Student: What surface does this nanobody cover on its target, a bacterial ABM domain-containing protein?

The target is: MNIIVAGYLSIKAGKRDEFINASLEAVSQARKHPDCEDFSVSADPIDQNRVNIFEKWKSRASLDVFRAEGPDNGSFALIDAFHVAEYEIGTFCHKES

The starting nanobody is: EVQLLESGGGLVQPGGSLRLSCAASGFTFSSSTMSWVRQAPGKGPEWVSGIGGSDGSTYYAASVKGRFTISRDNSKNTLYLQMNSLRAEDTAVYYCARYTSGNPSGGLGPRGQGTLVTVSS

Predicted structure:
Amino acid sequence: MNIIVAGYLSIKAGKRDEFINASLEAVSQARKHPDCEDFSVSADPIDQNRVNIFEKWKSRASLDVFRAEGPDNGSFALIDAFHVAEYEIGTFCHKES
Amino acid sequence: EVQLLESGGGLVQPGGSLRLSCAASGFTFSSSTMSWVRQAPGKGPEWVSGIGGSDGSTYYAASVKGRFTISRDNSKNTLYLQMNSLRAEDTAVYYCARYTSGNPSGGLGPRGQGTLVTVSS
């Protein structure tokens, strides 16, 4: 079951570039992971304090393993609010057999 | 390998208090940023609070600031959430979660089974 993680973060004023720079290693490592189909952390072109998040993983297990790894790089302190959700891609509302 | 076990949930009246605990293992707890995330029935996860690993700084969602207090005991590998002045809208399953650089979304890291908090008169 594929997992989509999507939404955005509100970043503290003046800290967006610092946040994106702090995320670069994680993005690079995720994109090398065979079960990661996409991973992006992107500055919003309209809202200067918004960072858009998109991830696609082949399974919950692979997502959980990736999330458990890596050091705390201090980027949590730069976030003002979280507006991100997880979505399972599967048979929701599906009628075909 | 990472294990997180939440406890301390229950039924409480509005205005009441509860203290949640999270027993952690399988990682270096004392250097990890930890958070509480809650999920109300039929809704997506909502980040509640966080505590930094190295500096102990605490962070709160606006909806809980002033009512909830996050803390940790590194000698017991345990994270806490003191919830005071509880309201019906605080009803949710509460999860503790570990933040890492591999989880830039902040509130959706590895997490336990959760503990149910029900606030009802």

Tutor: It covers a helix and loop stretch from target F66 to A77, and a strand from F82 to E86. The binder's CDR3 loop supplies most contacts, while its T33, W47 and Y59 gather around target F76. Numbering is sequential along each chain, without an antibody scheme. All structures and binding effects here are computed predictions, not experimental findings.

Student: Would G102Y make a stronger or a weaker candidate?

Tutor: Much stronger, the prediction says. Binder G102, in CDR3, only grazes the target. Tyrosine lies against target E25, A26, Q29, F66, R67 and E69 through P71, so its ring probably fills a vacant hollow between helices. This becomes the template, the design that substitutions build on.

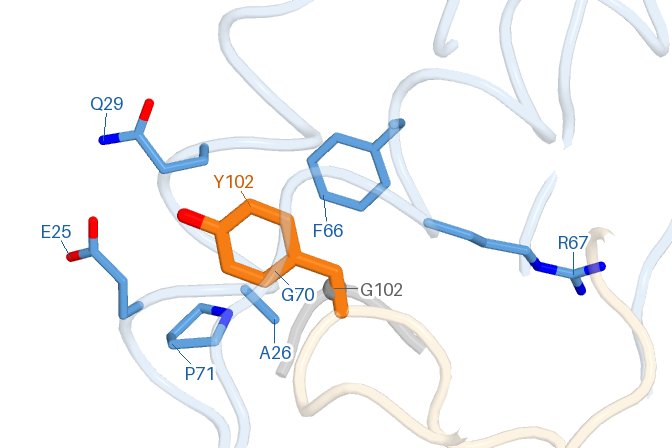
G102Y, with the old side chain gray, the new one orange, and target residues including E25, Q29 and F66 blue. Each close-up shows one of several predicted models, with close polar atoms joined by dashes; a bond that most other predictions lack is treated as absent in the text.

Student: Is binding preserved with S105D and G106P together?

Tutor: Preserved and greatly improved, as modelled. Binder D105 gives up serine's hydrogen bond to target R67, bonds to the V84 backbone and touches F82. Binder P106 rests on F82, which glycine hardly reached, and may also stiffen CDR3. The credit can't be divided, and both substitutions enter the template.

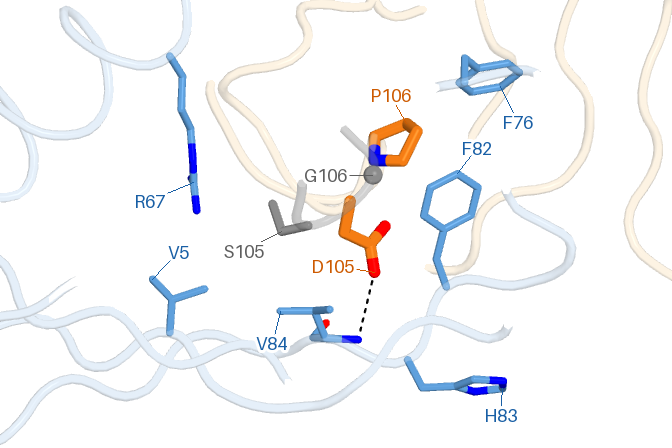
S105D and G106P beside target R67, F82 and V84.

Student: Judge P104Y: does binding drop?

Tutor: Yes, predicted binding drops. Binder P104 touches target I53, and tyrosine adds L9, F19, F39 and V41. But binder D105 loses target F82 and its bond to V84, and binder L108 loses V84 too. The bulky ring seems to pry its neighbours off the strand. P104 stays.

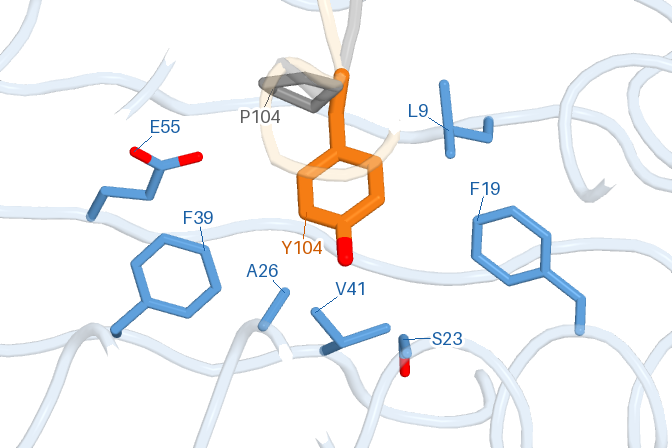
P104Y among target L9, F19, F39 and V41.

Student: Should I expect P106A to leave binding intact, or change it?

Tutor: Expect a change, much for the worse. Proline sits against target F82, whereas the alanine candidate has no reliable placement from which to read contacts. Losing the ring's rigidity is one possible cause.

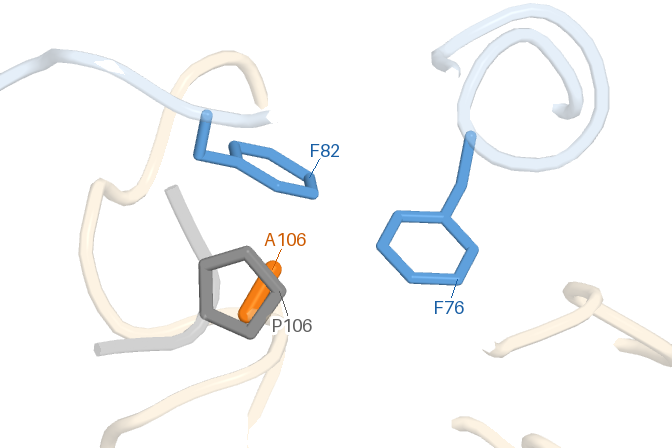
P106A with target F76 and F82.

Student: Would Y102H with D105S be stronger or weaker?

Tutor: Weaker, by prediction. Like tyrosine in the template, histidine hydrogen-bonds to target E25, but it misses Q29, E69 and P71. Serine keeps target F82 and lets go of V84. Either loss could matter, and the template stands.

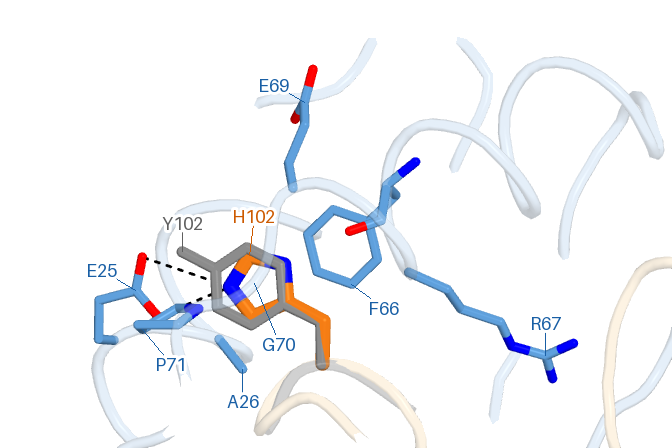
Y102H near target E25, A26 and F66.

Student: Does binding survive Y102D?

Tutor: It's sharply reduced in the model. Aspartate touches only target F66 and G70, bonding to the latter's backbone. A short acid probably fills the hollow poorly, and may be unwelcome near target E25 and E69.

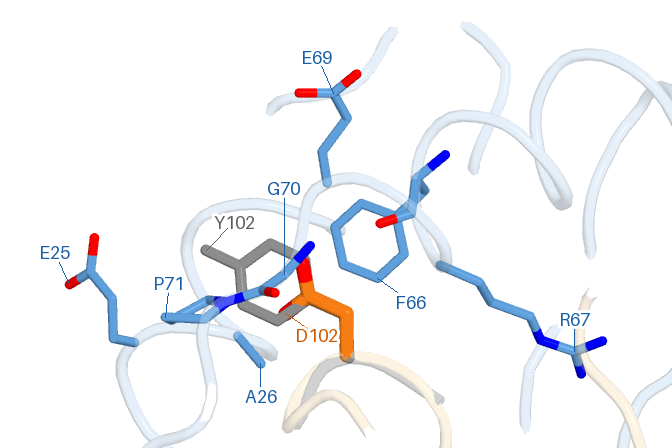
Y102D near target E25, F66 and G70.

Student: Judge Y59H: is there a drop?

Tutor: No, predicted binding holds steady. Either ring at this CDR2 position leans on target F76 and A77, which may explain the tolerance. With no clear gain, the template keeps Y59.

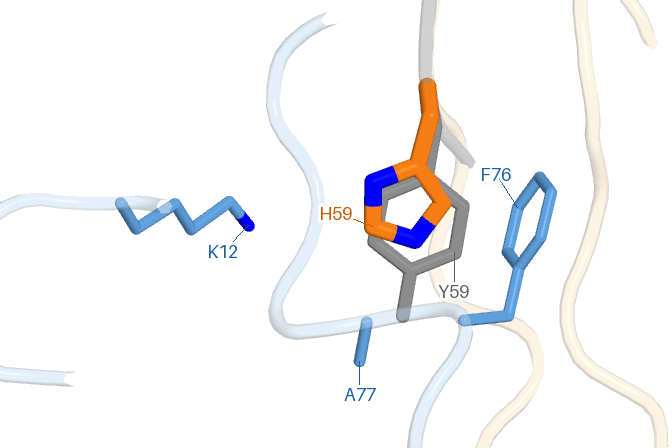
Y59H beside target K12, F76 and A77.

Student: Should S101H with P106F leave binding intact?

Tutor: No, it's predicted to be far worse. Histidine keeps serine's hydrogen bonds to target P71, and phenylalanine still meets target F82. Elsewhere, binder Y102 loses its bond to target E25, while binder D105 gains a salt bridge with target R67 but nears the like-charged E55. The added bulk may distort the loop, though neither substitution is isolated.

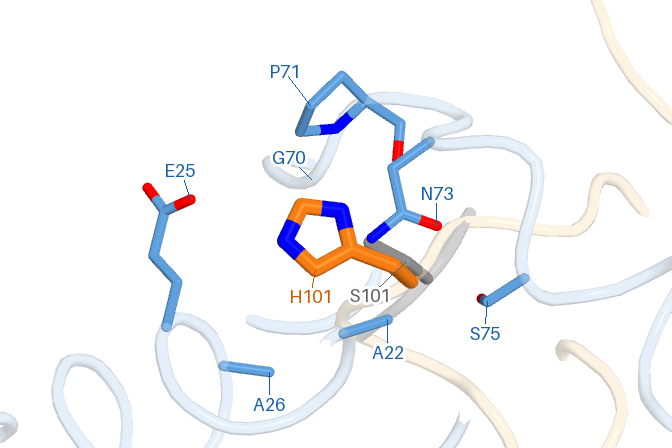
S101H near target P71, N73 and S75.

Student: Would S31K with G109S be a stronger or weaker candidate?

Tutor: Stronger, the model suggests. Binder position 31, in CDR1, only brushes target D72 before and after. In CDR3, S109 loses glycine's faint contacts with target D64, R67 and E86. Those contacts don't explain the gain. It may be indirect, since binder T100 now presses on target R67 and binder L108 gains a backbone hydrogen bond to it, although other contacts lapse. Both substitutions join the template.

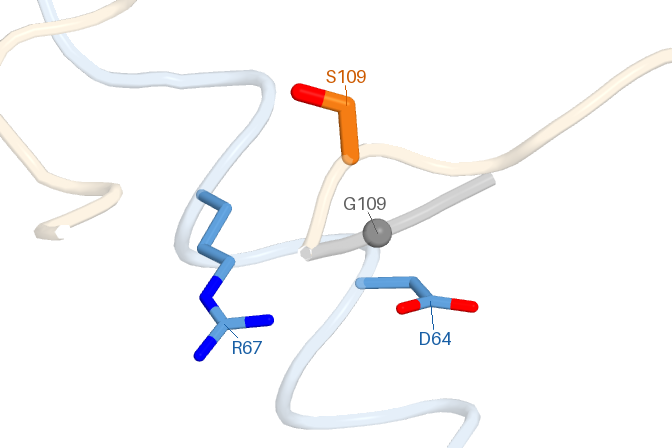
G109S with target D64 and R67.

Student: Is binding preserved with S32K and Y102F?

Tutor: No, computed binding falls steeply. Binder K32 reaches target G70 and D72, where serine only skimmed D72. Binder F102, lacking the hydroxyl that bonds to target E25, relocates toward F19, S23 and V41. That hydroxyl may hold the ring in place, but the lysine could share the blame.

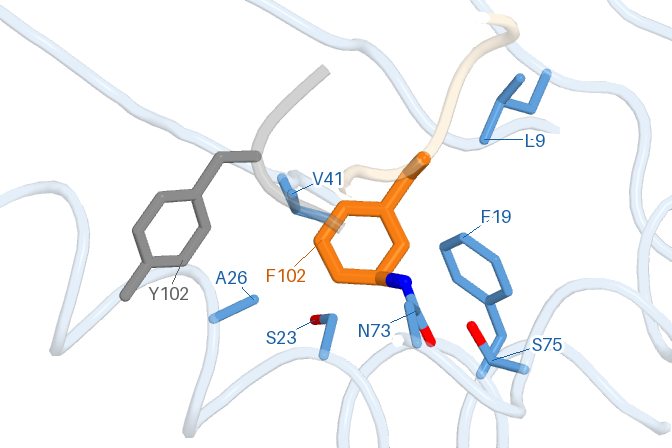
Y102F near target F19, S23 and V41, with the old binder laid onto the new pose.

Student: Does binding drop with P106G?

Tutor: Yes, the predicted drop is large. Glycine scarcely reaches target F82, the binder shifts, and its Y102 loses the bond to target E25. Together with the alanine result, this suggests that proline supplies both contact and loop shape.

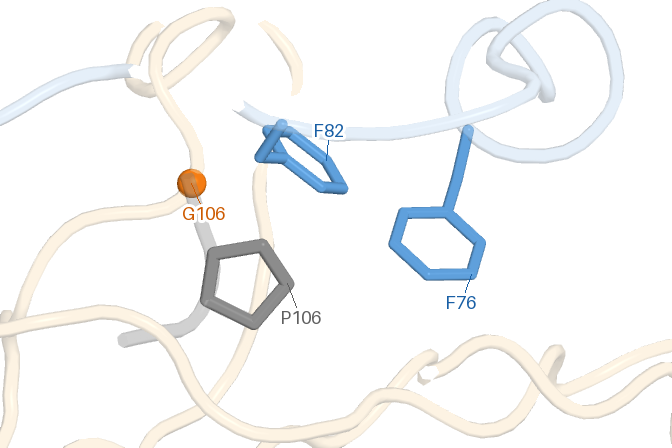
P106G beside target F76 and F82.

Student: Should I expect Y102V with D105F to change binding?

Tutor: Yes, expect it to be much worse. Valine stays in the hollow but loses target E25, Q29, E69 and P71. Phenylalanine still touches target F82 and V84, without the backbone bond. Both replacements are nonpolar, so greasy contact alone seems insufficient at one or both sites.

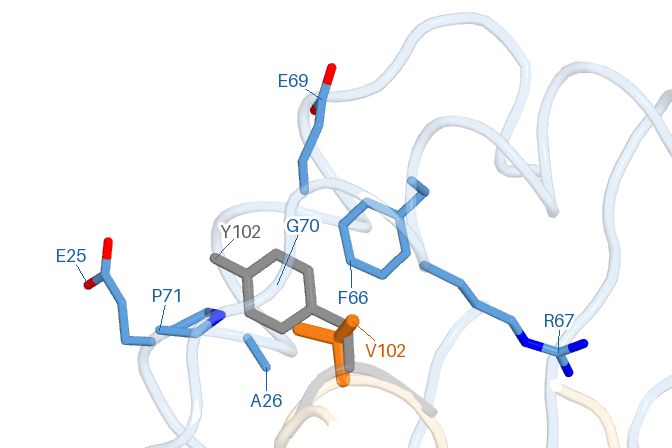
Y102V among target A26, F66, R67 and G70.

Student: Is K31S with L108F stronger or weaker?

Tutor: Far weaker, as predicted. Restoring binder S31 leaves the faint contact with target D72 unchanged. Binder F108 keeps its backbone bond to target R67 but no longer nestles against R67 or V84. A flat ring may fit less well than branched leucine, though the reversion could contribute.

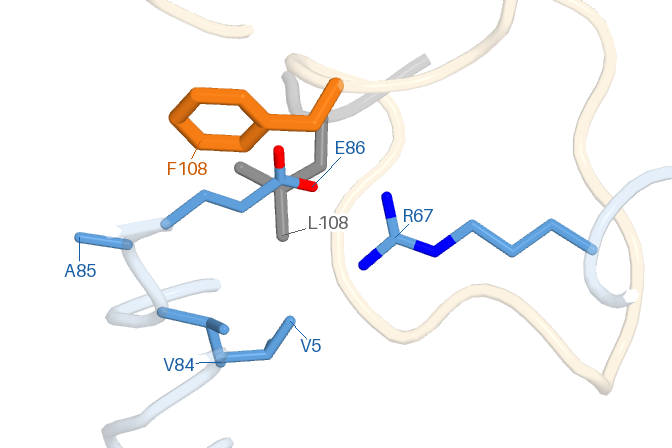
L108F beside target R67, V84, A85 and E86.

Student: Is binding preserved with Y102L and D105Y?

Tutor: No, it's greatly reduced in the prediction. Leucine covers much of tyrosine's site but cannot hydrogen-bond to target E25. Binder Y105 leaves target F82 and V84 for V5, L9, I53 and E55, while binder P104 loses I53 and V84. The new contacts apparently don't repay the losses.

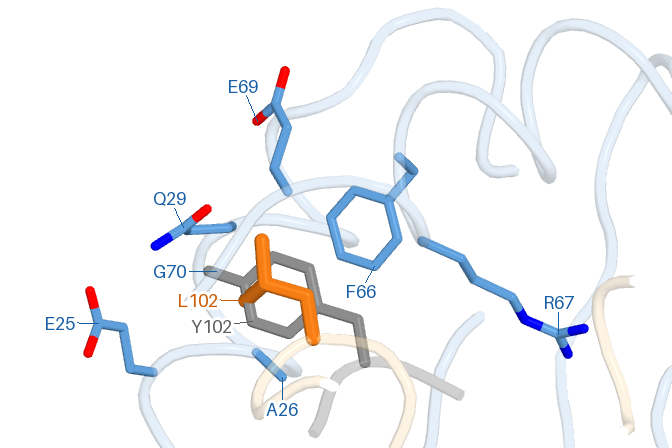
Y102L among target E25, Q29 and F66.

Student: Judge S32Y with P106L: does binding drop?

Tutor: Yes, modelled binding drops a long way. Binder Y32 settles against target P71 and D72, improving on serine's reach, and leucine retains target F82. Yet binder Y102 loses its bond to target E25, as it does with glycine or phenylalanine at 106. Touching F82 may not replace proline's backbone constraint, though Y32's part is unresolved.

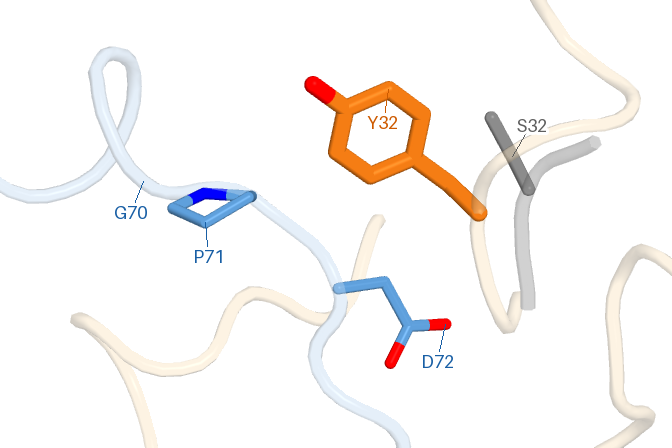
S32Y near target G70, P71 and D72.

Student: Should T100A with Y102F leave binding intact, or change it?

Tutor: Change it, with a large predicted loss. In the template, binder T100 bonds to the backbone of target R67, and binder Y102 to target E25. Each substitution removes a hydroxyl, a plausible cost, but this candidate's placement is too uncertain to confirm that.

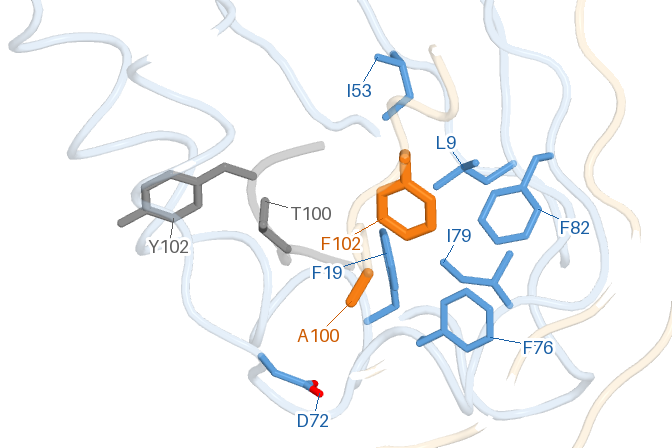
Y102F and T100A, laid onto the earlier design's pose, with target residues including D72, F76 and F82.

Student: Which design comes out best overall?

Tutor: The template carrying S31K, G102Y, S105D, G106P and G109S. It has a confidently modelled interface and is predicted to bind far better than the start.

Its sequence is: EVQLLESGGGLVQPGGSLRLSCAASGFTFSKSTMSWVRQAPGKGPEWVSGIGGSDGSTYYAASVKGRFTISRDNSKNTLYLQMNSLRAEDTAVYYCARYTSYNPDPGLSPRGQGTLVTVSS

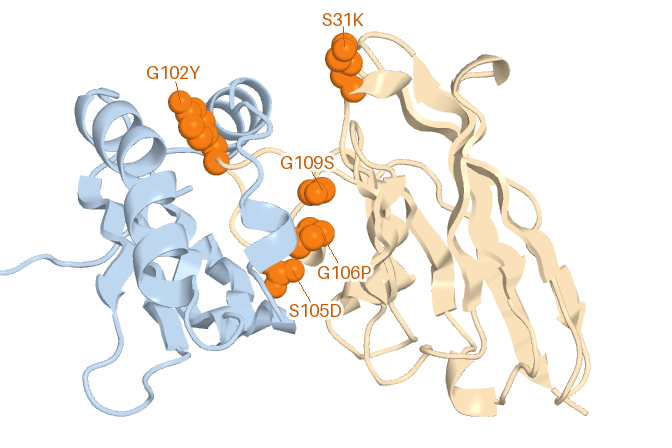
The whole final complex, with the target pale blue, the binder pale orange, and side chains that differ from the start as orange spheres.

Student: So what does this target want from a binder?

Tutor: The predictions favor a CDR3 that grips both helices and strand. At binder 102 they favor tyrosine, with its ring among target A26, F66 and P71 and its hydroxyl toward E25. At binder 106 they favor proline against target F82, and at 104 compact proline over bulky tyrosine. Single substitutions support all three.

Paired substitutions point less firmly to binder D105 and T100 as small hydrogen-bonding partners for the target backbone, and to a branched, nonpolar L108 along the strand. Binder K31 and S109 help as a pair, for unclear reasons. Around target F76, binder 59 accepts tyrosine or histidine, while binder T33, W47 and Y99 make contacts whose importance is untested.

The predictions discourage shrinking or acidifying binder 102, replacing P106, and adding CDR3 bulk that wins new contacts at the expense of those with target E25, F82 and V84.